# Editing a nanobody against Spirosoma thioredoxin

The target is thioredoxin from Spirosoma: MVTKLNYSKERKQEVLLPVLLCFMPVDAHQHLMVNNLMEQLQPKITGRIQVLKIEEIVHPGVAQSFSVNQLPCFVLVWQGIELWRQVGFPTGNLLELLEDCLAKTN

The starting nanobody, numbered sequentially like the target, is: QVQLVESGGGLVQAGGSLRLSCAASGRTLIPFSMGWFRQAPGKERESVAAINLIKGTTHYADSVKGRFTISRDNSKNTVYLQMNSLKPEDTAVYYCAASLRFDGVSPEEFDYWGQGTQVTVSS

Predicted complex (target, then binder):
Amino acid sequence: MVTKLNYSKERKQEVLLPVLLCFMPVDAHQHLMVNNLMEQLQPKITGRIQVLKIEEIVHPGVAQSFSVNQLPCFVLVWQGIELWRQVGFPTGNLLELLEDCLAKTN
Amino acid sequence: QVQLVESGGGLVQAGGSLRLSCAASGRTLIPFSMGWFRQAPGKERESVAAINLIKGTTHYADSVKGRFTISRDNSKNTVYLQMNSLKPEDTAVYYCAASLRFDGVSPEEFDYWGQGTQVTVSS
């Protein structure tokens, strides 16, 4: 049995970042548009939200496991719980949407 | 909130095979990694195999490479450990674990643990 000397929920919570799963579209034009959106977002969220791009060729079956049926799709997960999702391109300021969602969870 | 339940343990002769299963029960949890760990009497718990549920990448302890295979059923939250060519030194309690961290591999990076299932390999 592993002894719980220094592993607590407090330490776990301190190192967990929210994760934005970005399910990438197959269409090349849409793929470029989502990449540009993420590149604009990344500097504003570095150290606060981790971005993971999900491509079916590279990550087969992951979209299915999240019940994602249309692309692109954005899913925010924190502490093992899905907090928010957006099917299709965001209709507003993505950073504000993410920040609002995380503030409500706190 | 999440309970992990292992199954498939038991007694087997050296050279035999076992397949362990791990299923989550309770509320929905989205772990980014799941893994199998083991602890033999008088030893510390050690990593056996882990899988990143997003990237699909796997990690194995050197002592089990080529003999054990970790896999996942994408249609349900179940992880398997196929153990082939079992040896007496594989005898241990095997634990399923889940990590909320993206790159969890070592025991301290896993937050949810099952109760364990005994695997005994006789010579």

All structures and outcomes here are computed predictions, and none was measured in a lab.

## L100F

With L100F in the binder's CDR3, computed binding went down sharply. The leucine had rested against target loop residues L16 and Q79, but the variant could not be placed reliably on the target. A rigid aromatic ring may fit this spot less well than a branched aliphatic chain.

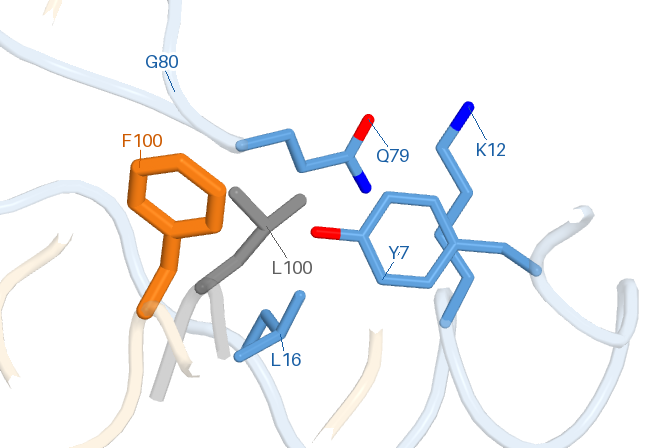
L100F near target L16, Q79 and G80, with the old side chain gray, the new one orange and target residues blue. Dashes in these pictures mark polar contacts in a single prediction; only those that persist from model to model count as bonds in the text.

## I54L+D111G

Pairing I54L in CDR2 with D111G in CDR3 lowered computed binding. Binder I54 had leaned on F66 in a target helix, while D111 had no consistent partner. The variant gave no trustworthy complex, so the cause could have been the altered branching at 54, the glycine's flexibility, or both.

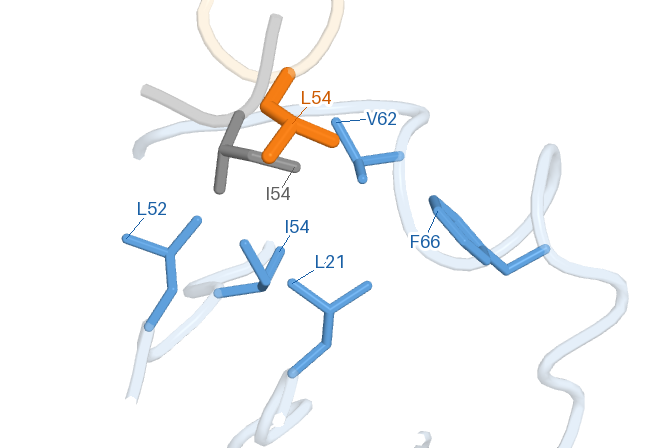
I54L near target L21, L52 and F66.

## E108V

Computed binding went up with E108V in CDR3. Neither glutamate nor valine held a steady contact with the target, but the binder shifted and its L100 reached target G80. Any benefit was probably indirect, since position 108 gained no contact to explain it. This became the best design so far.

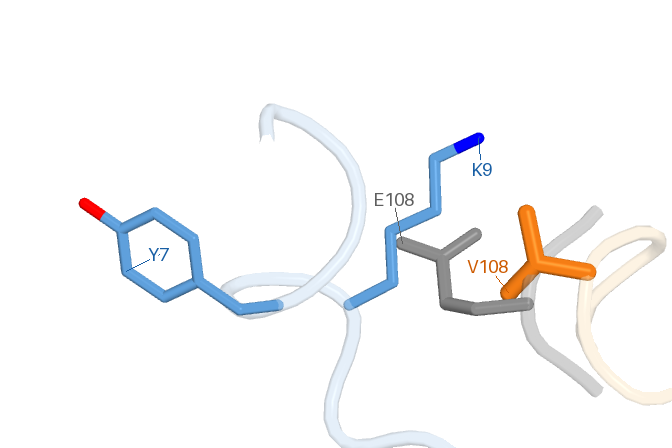
E108V near target Y7 and K9.

## I30V

The CDR1 edit I30V brought a large fall in computed binding. The isoleucine had nestled among target F66, V77, G80 and E82, with a backbone-to-backbone hydrogen bond to G80. Valine is one carbon smaller and, in this setting, may have filled the site too loosely, though the modelled complex was too uncertain to tell.

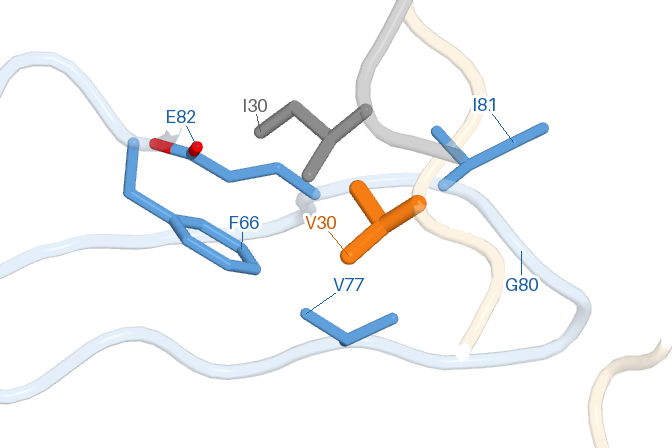
I30V among target F66, V77, G80 and E82.

## L29N

After L29N, also in CDR1, computed binding dropped steeply. The leucine had only grazed target G80, and the asparagine variant found no dependable position. So light a contact hardly explains the loss, but a nonpolar residue here may help shape the loop.

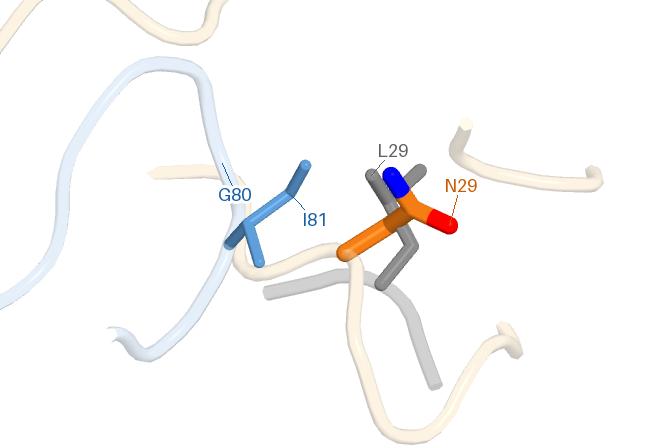
L29N beside target G80 and I81.

## L100Q

L100Q sent computed binding far down. Binder L100 had been lying against target L16, Q79 and G80, and with glutamine the binder's placement became uncertain. A polar amide is costly to shield from water without hydrogen-bond partners, so it probably made a poor neighbour for target L16.

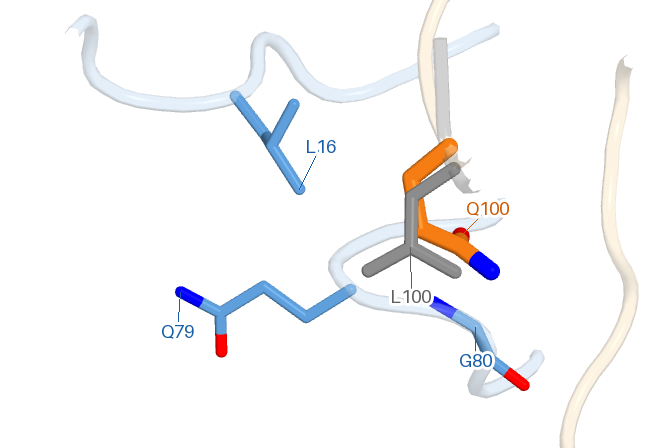
L100Q beside target L16, Q79 and G80.

## R27N

Computed binding stayed about level with R27N in CDR1. Neither residue engaged the target consistently, which suggests that the arginine's charge mattered little. The edit was not kept.

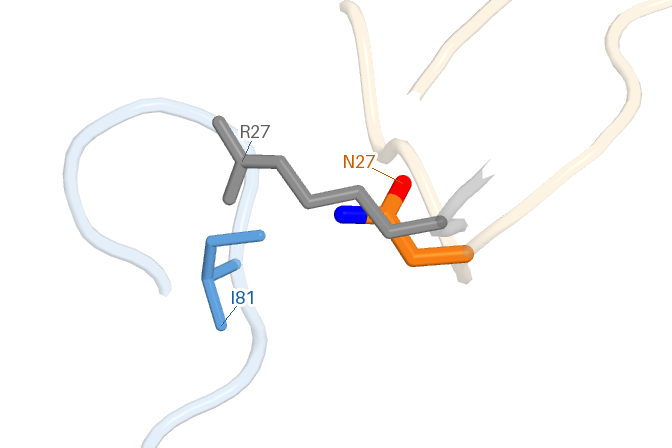
R27N near target I81.

## I30V+F102L

Together, I30V in CDR1 and F102L in CDR3 raised computed binding. The binder moved, and its V30 kept target F66, V77 and G80, including the backbone hydrogen bond, while giving up E82. Binder F102 had touched only target L52, whereas L102 reached the strand residues V19, Q50 and L52.

Because I30V alone had done badly in the same background, F102L appears to have made the difference, perhaps because leucine settled more closely onto the strands than a flat ring could. F102L was not tested alone, so the value of V30 in the pair remained unclear. Both edits entered the best design so far.

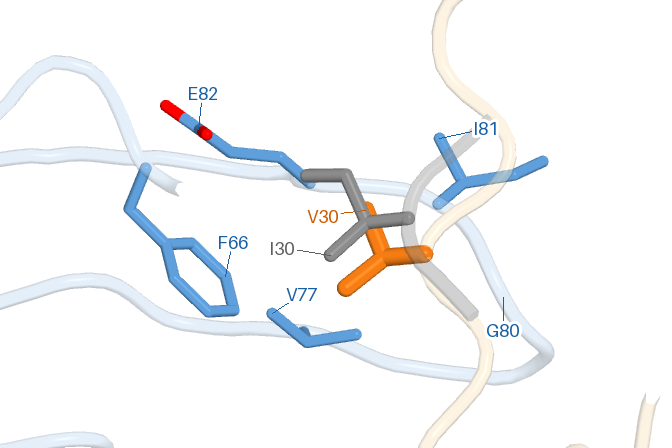
I30V beside target F66, V77, G80 and E82.

## I54F+E109D

Combining I54F in CDR2 with E109D in CDR3 cut computed binding heavily. Binder I54 had been touching target L52, and phenylalanine spread across target L21, L52, I54, V62 and F66. Meanwhile, the shorter D109 lost the faint contact that E109 had made with target R11. The wider hydrophobic contact looked attractive, yet the pair did badly, and this variant could not separate the two edits.

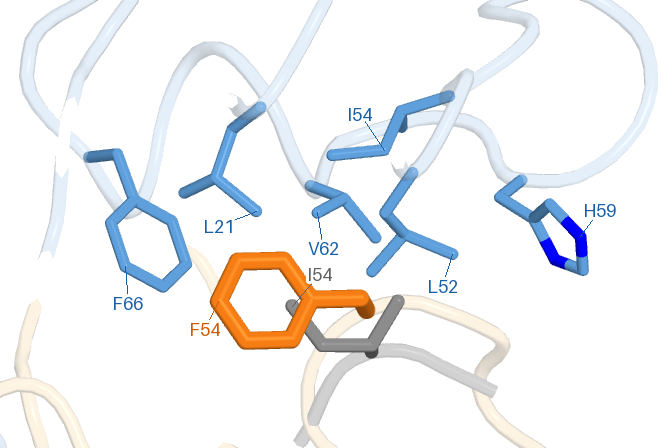
Binder I54F among target L21, L52, I54, V62 and F66.

## F32V

A steep decline in computed binding followed F32V in CDR1. The phenylalanine had covered V19 and V77 on the target's strands, and the variant yielded no reliable complex. Valine is also hydrophobic, but was probably too short to span that surface.

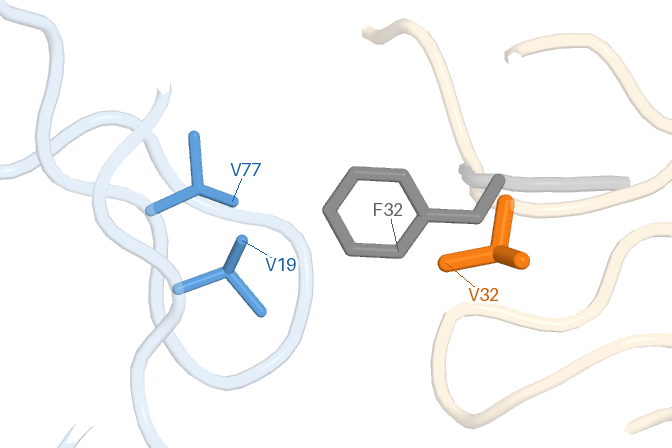
F32V laid onto the earlier design's pose, with target V19 and V77.

## P31V

P31V in CDR1 pushed computed binding up. Neither residue had a lasting target contact, and as the binder shifted, its F32 lost target V77 and its L100 lost target G80. The contacts therefore do not explain the gain. Removing proline's backbone constraint may have let CDR1 settle more comfortably. The edit joined the best design so far.

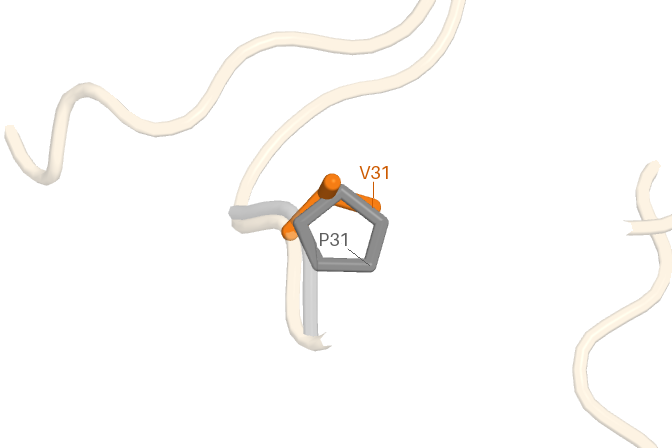
P31V, with no target residue close enough to be drawn.

## L100Y

With L100Y, computed binding went down. Tyrosine kept the leucine's contacts with target L16 and Q79 and added G80, while a shift brought binder F32 against target L21 and V77. Touching more of the target was evidently not enough. As with phenylalanine, the ring may have been the wrong shape for this site.

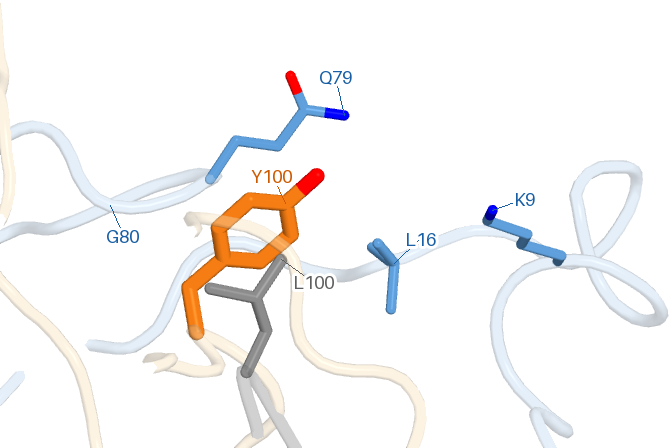
L100Y beside target L16, Q79 and G80.

## R101K

The CDR3 edit R101K left computed binding essentially unchanged. Arginine had hydrogen-bonded to the backbone of target Q13 and lain against L16. In a shifted pose, lysine formed a salt bridge with target E14 instead. One interaction seems to have compensated for the others, and R101 was retained.

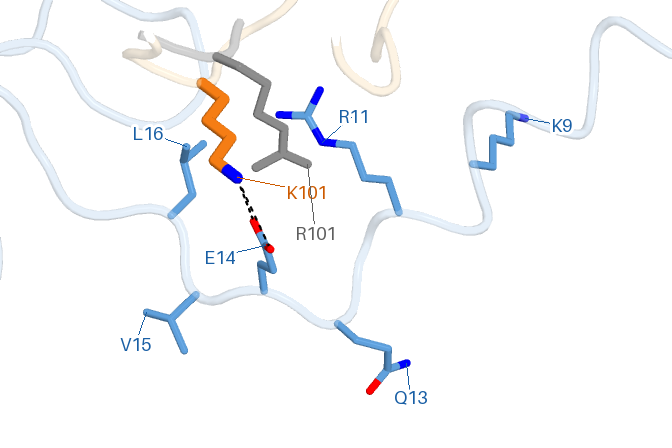
R101K near target Q13, E14 and L16.

## I54F

On its own, I54F reduced computed binding. Binder I54 had sat against target L52 and H59. The ring left H59 and again contacted target L21, L52, I54, V62 and F66, while the binder moved and its F32 met target L52. The patch suits a hydrophobic residue, but accommodating this much bulk may have displaced the binder from a better fit. I54F could thus account for some of the earlier pair's loss, although the backgrounds differed.

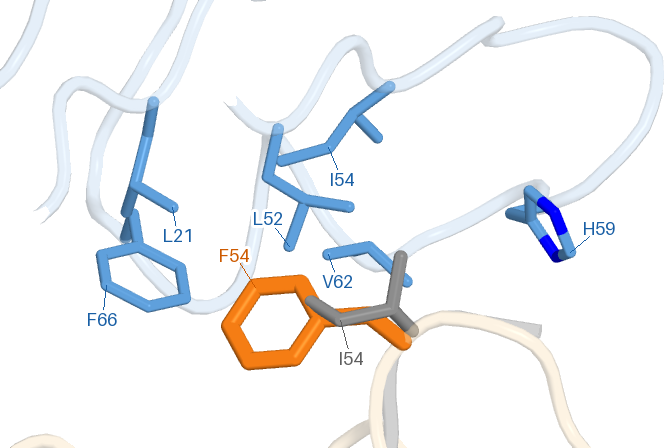
Binder I54F near target L21, L52, I54, H59, V62 and F66.

## L29V+V30A

Computed binding fell when L29V and V30A were made together in CDR1. Binder V29 only brushed target G80, where leucine had made firmer contact. Binder A30 kept target V77 and the backbone hydrogen bond to G80, but no longer packed against F66 or G80.

As the pose changed, binder T28 gained contact and a backbone hydrogen bond with target E82, and binder F32 regained target V77. These additions apparently did not repay the lost nonpolar contact, though neither edit can be blamed alone.

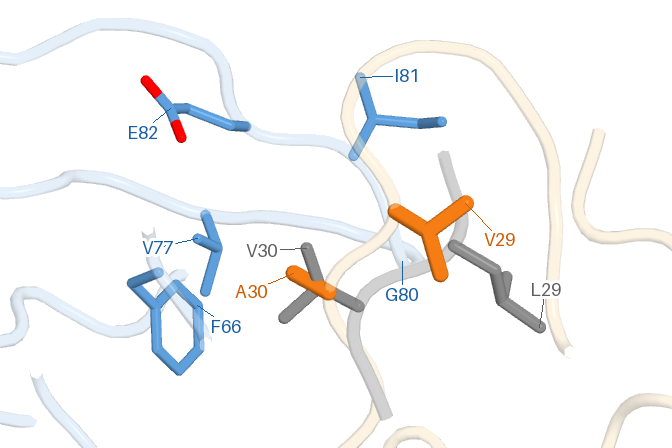
L29V and V30A near target F66, V77, G80 and E82.

## L100W+V108H

The CDR3 pair L100W+V108H drove computed binding down a long way. Tryptophan touched target Q79 and G80 but lost L16, and H108 met target Y7 where valine had skimmed S8. The binder shifted, with its F32 gaining target L21, its I54 losing target L52 and its L102 losing target V19. A bulky ring disturbing the fit would agree with the other aromatics at 100, but the histidine may also have contributed.

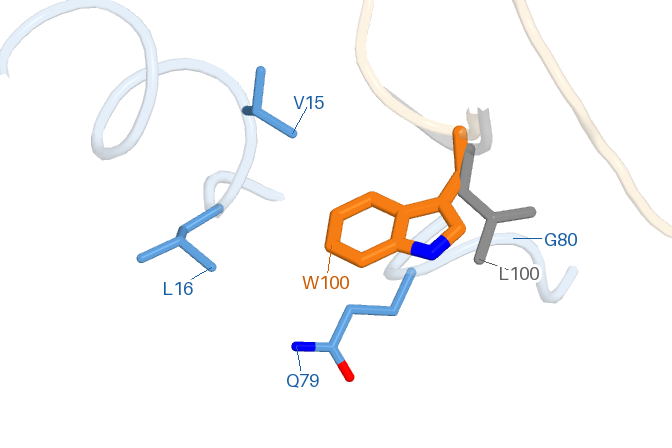
L100W with the old binder laid onto the new pose, beside target L16, Q79 and G80.

## The final design

The best design overall carried I30V+P31V+F102L+E108V: QVQLVESGGGLVQAGGSLRLSCAASGRTLVVFSMGWFRQAPGKERESVAAINLIKGTTHYADSVKGRFTISRDNSKNTVYLQMNSLKPEDTAVYYCAASLRLDGVSPVEFDYWGQGTQVTVSS

Its computed binding was far above that of the start, although the predicted interface was only moderately confident.

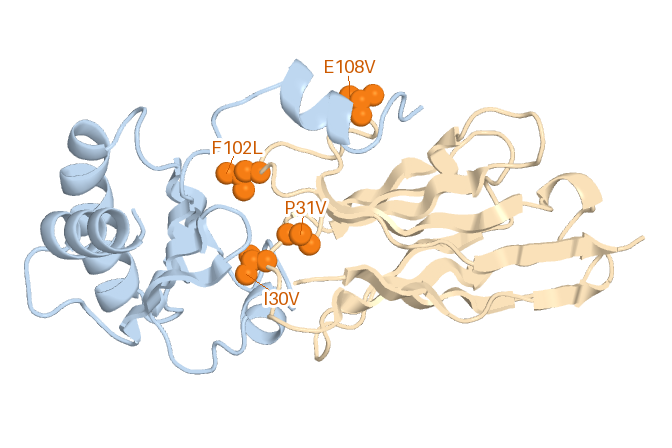
The whole final complex, with the target pale blue, the binder pale orange and the side chains that differ from the start as orange spheres.

## What this target wants from a binder

The predictions favor a largely hydrophobic interface with closely fitted side chains. In CDR1, that means leucine at 29 against target G80, and a branched nonpolar residue at 30 against target F66 and V77, with its backbone bonded to G80. Valine served at 30 only in designs that also had L102. At 32, they favor phenylalanine over target V19.

In CDR2, they favor isoleucine at 54 beside target L52 and H59. In CDR3, they favor leucine at 100 against target L16 and Q79, and leucine at 102 across target V19, Q50 and L52. Either arginine or lysine suits 101, facing the target's Q13 to L16 stretch. Valine is preferred to proline at 31 and to glutamate at 108, for reasons the contacts leave open. Framework contacts, untested by edits, complete the modelled interface: binder R72 hydrogen-bonds to target S65, binder N74 meets target G61, and binder W113 meets target L5.

The predictions argue against aromatics or glutamine at 100, phenylalanine at 54, asparagine at 29, valine at 32, and shrinking 29 and 30 together. Several variants touched more of the target while computed binding went down, so added contact alone is a poor reason to keep an edit.